The binder covered a largely helical surface on a metallophosphoesterase from Gammaproteobacteria, where a ridge of exposed hydrophobic side chains ran beside a polar patch of arginines, asparagines and histidines. Every binding verdict here came from a predicted interface, so structures and outcomes alike were computed, not measured.

Target sequence: MMLLQAESNSYGRDFVVGDIHGYYQLLIRELERVDFDRKHDRLFAVGDLIDRGPDSLACISLLGEDWFYAVRGNHEQMMINALSRDDEVLYQLWLFNGGGWSSEWDRATLKALAERLDELLPLAIEVDTPWGRLGIVHAEPGSEWGADNFADTQRLLWSREGVWQEKTTSCRNIDLVVVGHTPVERPVLLGNVLHIDTGAFCTGKLTLMPLESVFQLRSLSSAK

Starting minibinder, 64 residues: MEIEEFLNNSLSEEARERYSEEEIERLYDLAEEVVKTRSLKAVRRFISELRYLRKKYGDPRDGF

Folding the sequences together gives this model.
């Protein structure tokens, strides 16, 4: 699936969260901090649920919850490619790149899991909100929001040039985009693209923000 | 393509600043050998070099 569209939440709040990388307990602590209501609130993750951290399977299990949504990250794509193709070179590279948790499981179980992730994880999510339309992709959305630009999976999953070059060019046809992938010290808005990967795997800081606050950052940036 | 992306993802910004130009070039040469041969021997050499550099510079966060 290329794009998931989520209608506005009339019953509760919506939140975004940065790269979790298997740090399930950090996520639980953030959900507790905001008094997250699993019946009425929704959580949208920027991908990279797995690898590095101690609880990749627990993070994957969140995809079974009706309040949890995620785009595909490059780490999920590495797992999917290695296992769906039975490619031992890609598998060894994925293990080195944080997929070592998989060594505890037989290959048939891992392959079934990878096929499930391939089914469940869209490349992009679009969320209607009272403040505008929000896009979510893992790395970088490109210059225009829309299905024609979602064919560039390299940009969507792997690009770091926006952060590294501090690009301020906005993505057209969307009010805001939230992304992860490239660690930043604190959330940073470049154009209309908000980067929220605060490097949980190395800093212990997992950024979880309500969408109201995300749109308030845009309003402050525009006033300047 | 996939191997080049892997290498780019395996080198943090800190690592790119700390490793010598020669060390970076060797990593790209080893990655290219993985692309050309698709052999586990080439993969192990590439991974071994990355591990060596992480130990040499003492950066536990290197690679992501």
């Amino acid at each position: 699936m290329m794009l998931l569209q989520a209608e506005s939440n009339s019953y509760g709040r919506d939140f975004v969260v940065g790269d979790i990388h298997g740090y399930y307990q950090l996520l639980i602590r953030e959900l507790e901090r905001v008094d997250f209501d699993r019946k009425h609130d929704r959580l949208f993750a920027v991908g990279d649920l797995i690898d590095r951290g101690p609880d990749s399977l627990a993070c994957i299990s969140l995809l079974g919850e009706d309040w949890f949504y995620a785009v595909r990250g490059n780490h999920e794509q590495m797992m999917i490619n290695a296992l769906s193709r039975d490619d031992e070179v890609l598998y060894q590279l994925w293990l080195f790149n944080g997929g070592g948790w998989s060594s505890e499981w037989d290959r048939a179980t891992l392959k079934a899991l990878a096929e499930r992730l391939d089914e469940l994880l869209p490349l992009a999510i679009e969320v209607d909100t009272p403040w505008g339309r929000l896009g979510i992709v893992h790395a970088e959305p490109g210059s225009e929001w829309g299905a024609d630009n979602f064919a560039d999976t390299q940009r969507l999953l792997w690009s770091r040039e926006g952060v590294w070059q501090e690009k301020t060019t906005s993505c057209r046809n969307i009010d805001l985009v939230v992304v992860g992938h490239t660690p930043v010290e604190r959330p940073v808005l470049l154009g209309n693209v908000l980067h929220i990967d605060t490097g949980a795997f190395c800093t212990g800081k997992l950024t979880l923000m309500p969408l109201e606050s995300v749109f308030q950052l845009r309003s402050l940036s525009s006033a300047k | 393509m996939e191997i080049e992306e892997f290498l780019n993802n395996s080198l943090s910004e800190e690592a790119r600043e700390r490793y010598s130009e020669e060390e970076i070039e060797r990593l790209y040469d080893l990655a290219e050998e993985v692309v050309k041969t698709r052999s586990l021997k080439a993969v192990r050499r590439f991974i071994s070099e990355l591990r060596y550099l992480r130990k040499k510079y003492g950066d536990p966060r290197d690679g992501f």

At the start, the binder's first helix reached from target L93 and N97 across to W158 and R160, while its fourth helix lay along target V89, L93 and F96. Each mutant was made from the best design so far, the baseline, and compared with it.

The first mutant combined L50A and G63N. Binder L50, in the fourth helix, rested on target F96, and G63, in the C-terminal loop, grazed target R52. With both changes included, the binder was predicted to outbind the starting design, and this became the baseline. A50 still met F96, N63 brushed target C202, and binder N9 gained hydrogen bonds to target R52, H75 and N97, although binder E2 lost its salt bridge to target R85. The binder may have settled differently, but neither change could be credited alone.

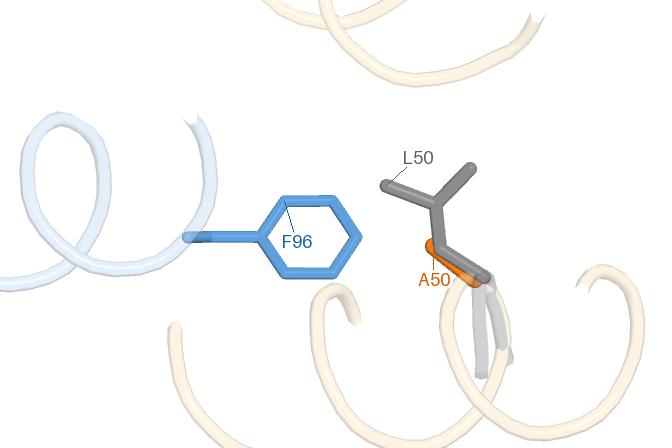
L50A beside target F96, with the old side chain gray, the new one orange and target residues blue. Dashes in these pictures mark polar contacts in a single prediction; the discussion ignores those that don't recur across predictions.

Next, A50P and R51E replaced two binder residues that both leaned on target F96. Predicted binding was far worse than the baseline's, and no reliable bound arrangement emerged. Proline lacks the backbone NH a helix needs and may have distorted this one, though the charge reversal could also have contributed.

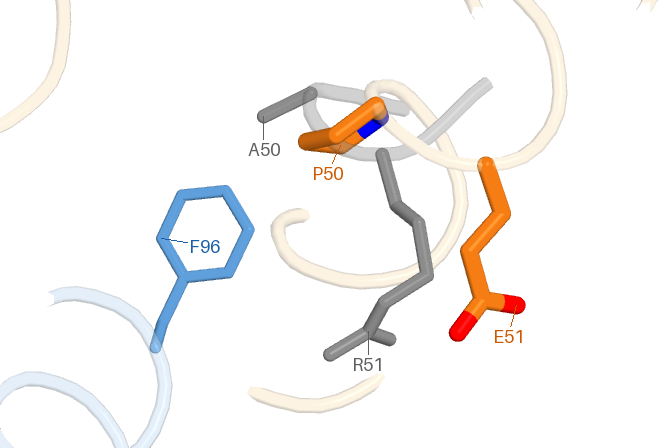
A50P and R51E near target F96, overlaid on the earlier pose.

N63H and F64M altered the binder's tail, where N63 skimmed target C202 and F64 lay against target Y23 and the loop from F201 to G204. Modelled recognition of the target was about equal to the baseline's, so neither was kept. H63 packed against target Y23 and F201 and hydrogen-bonded to both, while M64 found no lasting partner. One position's gain plausibly offset the other's loss.

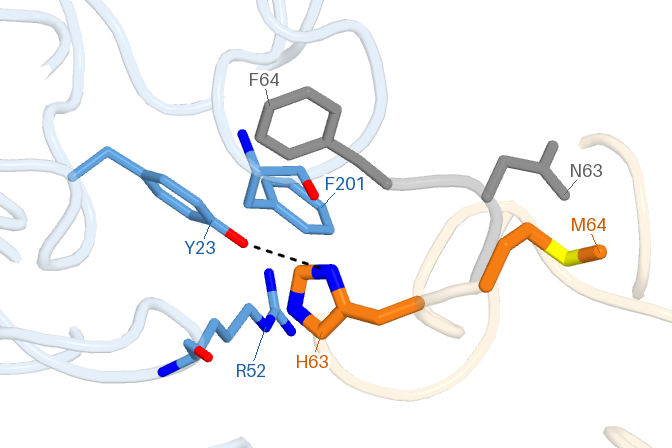
N63H and F64M with target Y23, R52 and F201, the old binder overlaid on the new pose.

N8I and N63W changed a first-helix residue touching target W164 and, again, the tail residue near target C202. The prediction was a loss in affinity relative to the baseline. W63 reached target F201, but I8 made no steady contact, and binder N9 lost its hydrogen bonds to target R52, H75 and N97. The new packing apparently could not replace those polar contacts.

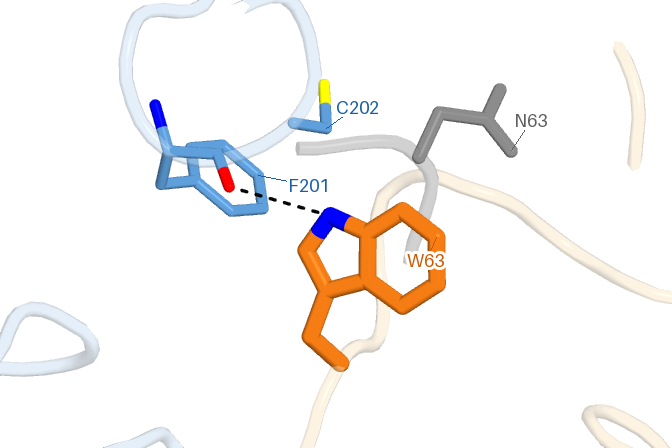
N63W with target F201 and C202.

S39V changed the binder loop just before the fourth helix, where the serine only grazed target V89. This mutant was predicted to be a far worse binder than the baseline and could not be placed on the target with confidence. So slight a contact did not explain so large an effect.

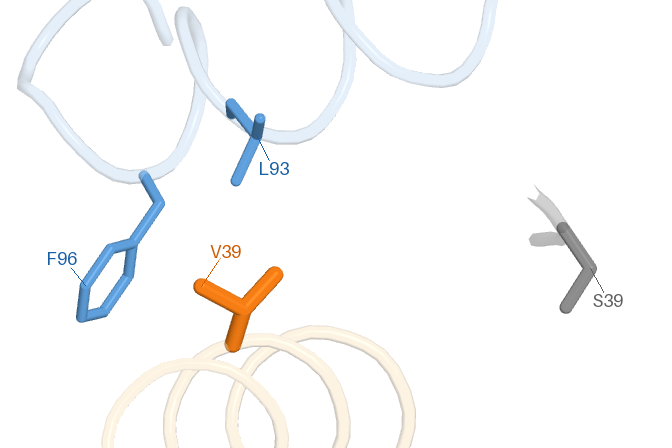
S39V overlaid on the earlier pose, with target L93 and F96.

S39G removed that same side chain from beside target V89 altogether. As far as predicted binding went, it was severely detrimental, again leaving no dependable pose. An effect on the loop's own shape was possible, but the contacts offered no explanation.

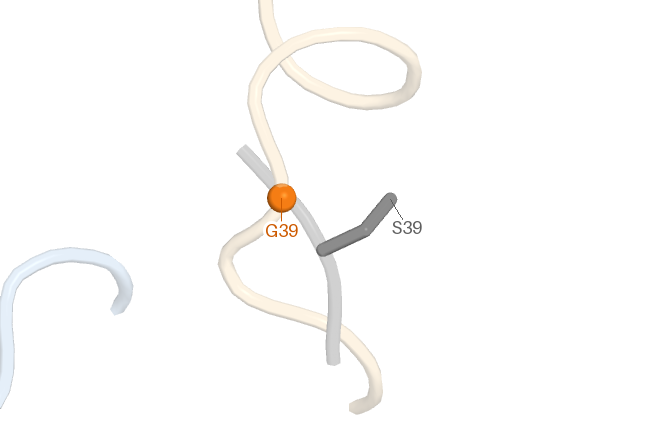
S39G overlaid on the earlier pose.

R38F replaced the neighboring binder arginine, which in this baseline lightly touched target V89. With it, the binder was expected to fall far short of the baseline, and its placement became uncertain. R38 had formed a salt bridge with target D87 in the starting design, so a positive charge may have suited this acidic edge better than an aromatic ring.

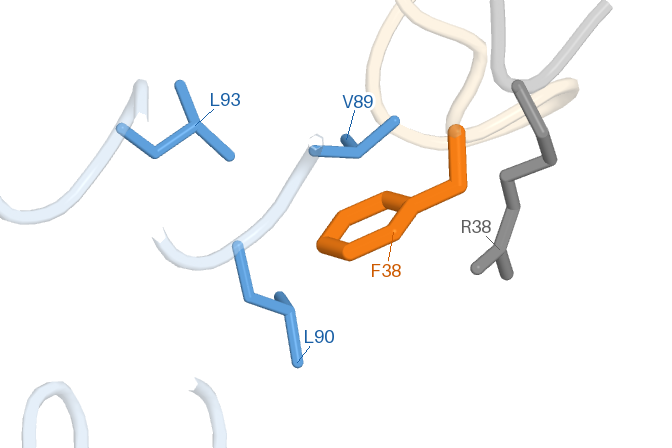
R38F with target V89, L90 and L93.

E5N came paired with S39T. Binder E5, in the first helix, hydrogen-bonded to target Q154 and lay against it and W158, while S39 brushed target V89. Computed binding was better than the baseline's, and both changes were carried forward. N5 kept the hydrogen bond and the W158 contact, and T39 remained peripheral. Binder I3 now met target L90, and binder F6 gained packing with target W94 and a backbone hydrogen bond to N97. The first helix seemed better seated, though the changes were not tested separately.

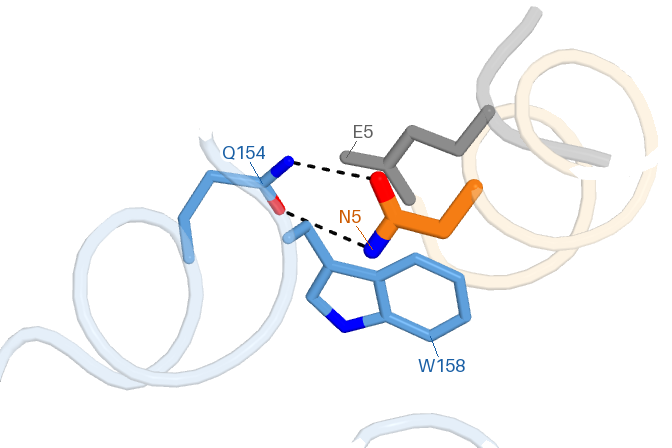
E5N with target Q154 and W158.

N5R then replaced the asparagine that contacted target Q154 and W158. Predicted recognition was far poorer than in the baseline. The arginine kept both contacts, but binder I3 came away from target L90 and L93, and binder F6 from target W94. A long, positive side chain may have pushed the start of the helix off its hydrophobic footing.

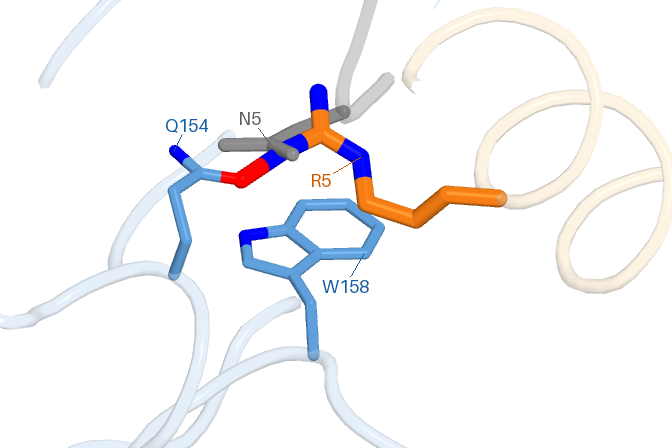
N5R with target Q154 and W158, the old binder overlaid on the new pose.

N9F and L40F followed. Binder N9 hydrogen-bonded to target N74, N97 and R160 and rested on W158, while binder L40 sat against target E88 and V89. Modelled affinity fell below the baseline's. F9 packed among target H75, M78, N97 and W158 but made none of those hydrogen bonds, and F40 kept only E88. Filling a polar site with a nonpolar ring was a likely cost, although L40F may have shared the blame.

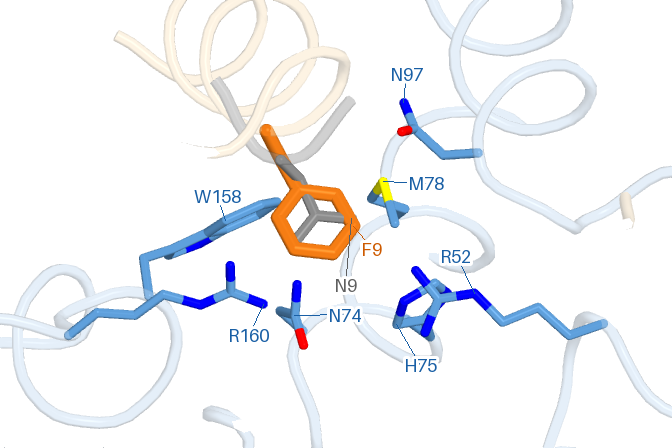
N9F among target R52, N74, H75, M78, N97, W158 and R160.

L7W and N9Q changed the binder leucine lying on target L93 and that same hydrogen-bonding asparagine. This mutant was predicted to be a worse binder than the baseline. Q9 bonded to target N74, H75 and R160 but no longer packed against W158, and W7 had no stable contact. Lost packing along the first helix probably mattered, whichever change caused it.

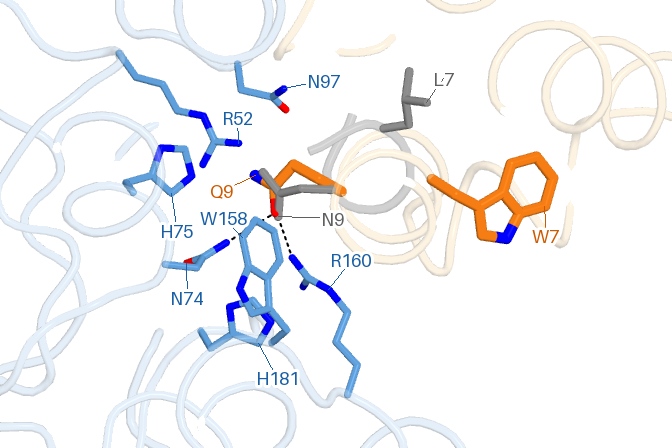
L7W and N9Q, with target residues including N74, H75, W158 and R160.

N9E, on its own, put an acid in place of the amide that contacted target N74, N97, W158 and R160. For predicted binding it was strongly beneficial, and it became the baseline. E9 formed salt bridges with target R52 and R160, hydrogen-bonded to N74 and H75, and packed against N97 and W158. Charge complementarity was the likely reason, since a carboxylate could pair with both arginines while still accepting hydrogen bonds.

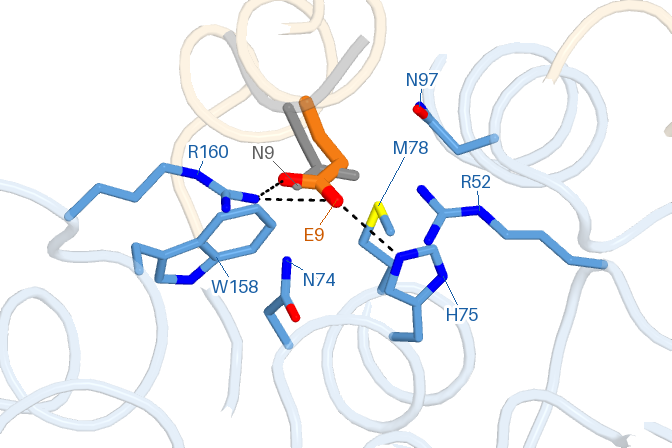
N9E among target R52, N74, H75, N97, W158 and R160.

T39E and R51K altered the loop residue grazing target V89 and a fourth-helix arginine lying on target F96. With both included, the binder was expected to track the baseline closely, and they were not kept. Contacts were essentially unchanged, with lysine presumably offering F96 a similar aliphatic stem. In this background at least, position 39 did not need a hydroxyl.

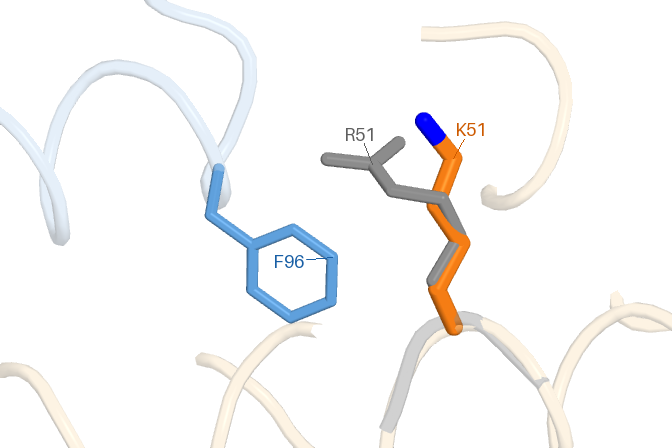
R51K beside target F96.

S10A trimmed a first-helix serine that touched target F96 and bonded to target N97 through both side chain and backbone. Predicted binding was on par with the baseline, which stayed as it was. A10 retained the packing and the backbone bond, suggesting that the hydroxyl added little.

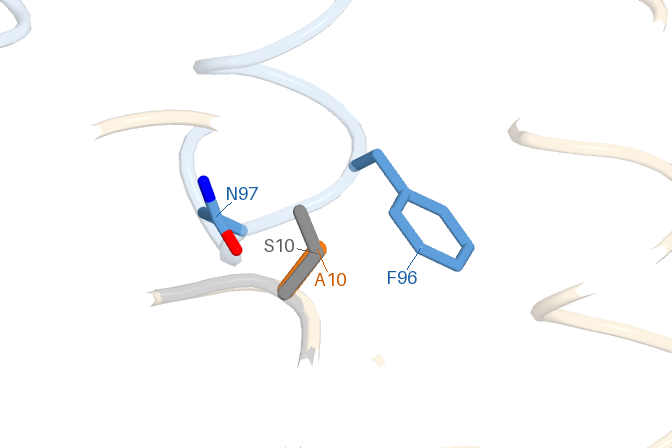
S10A with target F96 and N97.

R54N shortened a fourth-helix arginine that lay against target F96 and hydrogen-bonded to its backbone. Modelled recognition was poorer than in the baseline. N54 held no steady contact, and binder P60 and F64 lost packing in the tail. Asparagine was probably too short to span the gap.

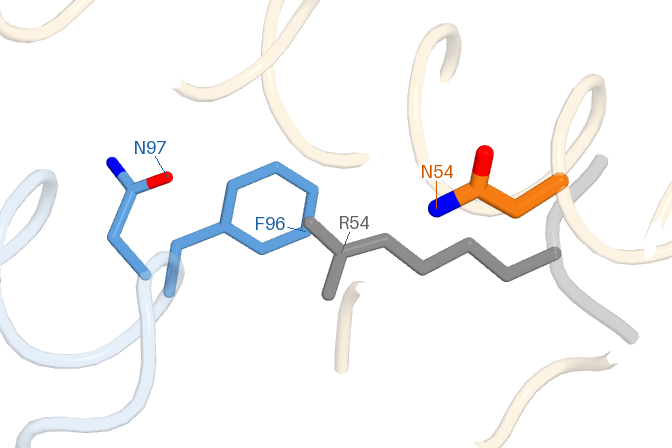
R54N with target F96 and N97.

L7Y swapped the binder leucine on target L93 for tyrosine. The binder was predicted to lose affinity relative to the baseline. Y7 did not stay in touch with the target, and binder I3 and F6 lost hydrophobic contacts too. Together with the L7W mutant, this suggested that large aromatics fitted poorly here.

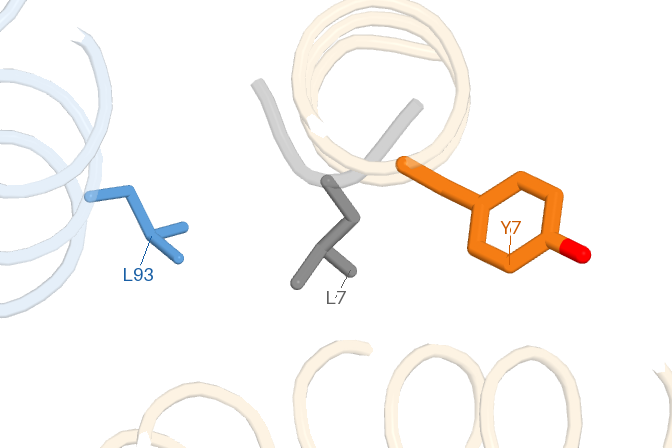
L7Y beside target L93.

E9R reversed the charge of the binder residue bridging target R52 and R160. The mutant was computed to be a far worse binder than the baseline. R9 still bonded to target H75 and packed against N97 and W158, but now placed a positive charge beside both arginines, most likely turning attraction into repulsion.

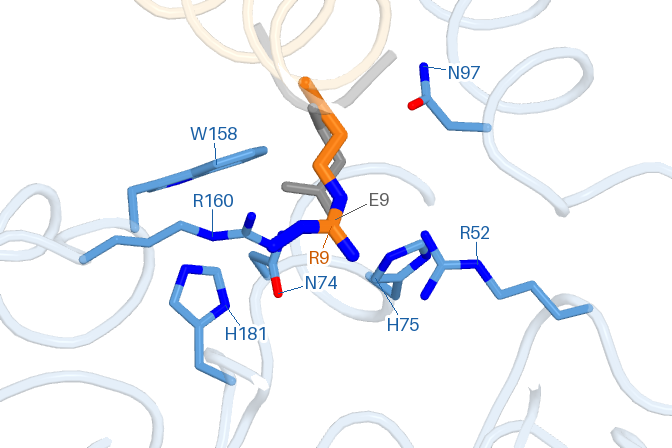
E9R among target R52, H75, N97, W158 and R160.

R38H and A50R changed the loop arginine, by now salt-bridged to target D87, and the alanine against target F96. For predicted binding the pair was highly detrimental, and no trustworthy complex emerged. Losing the salt bridge, crowding F96, or both could have been responsible.

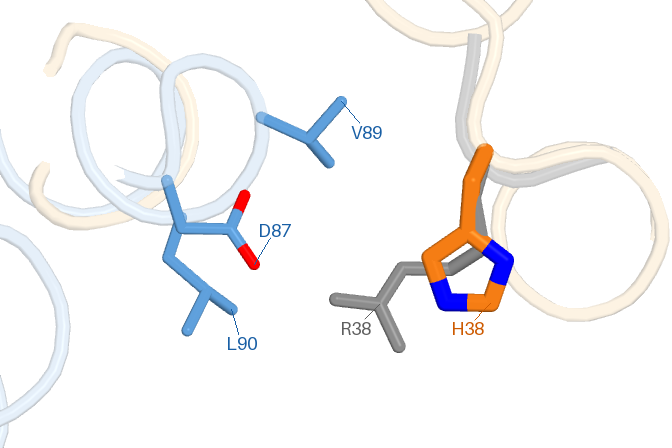
R38H overlaid on the earlier pose, with target D87, V89 and L90.

The best design overall was the baseline set by N9E, carrying E5N, N9E, S39T, L50A and G63N. It had a confidently modelled interface and was predicted to bind far better than the start.

Final sequence: MEIENFLNESLSEEARERYSEEEIERLYDLAEEVVKTRTLKAVRRFISEARYLRKKYGDPRDNF

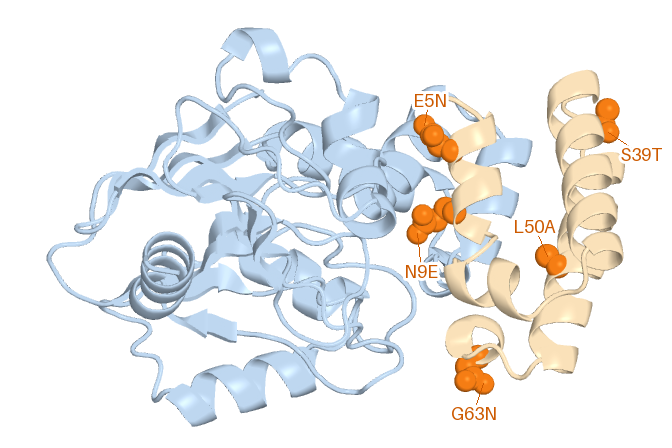
The final complex, with the target pale blue, the binder pale orange and side chains that differ from the start as orange spheres.

Above all, the predictions favored glutamate at binder position 9, paired with target R52 and R160. Around it they favored a compact polar residue at binder position 5, facing target Q154, and the hydrophobic I3, F6 and L7 against the target patch formed by M78, L90, L93 and W94. On the fourth helix, binder L40, V43, F46, I47 and a small A50 covered the target ridge from V89 to F96, flanked by binder R38 pairing with target D87 and binder R54 reaching the backbone of target F96. Binder positions 10 and 51 and the tail tolerated some variation.

The predictions disfavored arginine at binder positions 5 and 9, large aromatics at 7, the tested replacements of R38 and R54, and valine or glycine at 39. Proline or arginine at 50 also looked best avoided, although each was seen only alongside another change.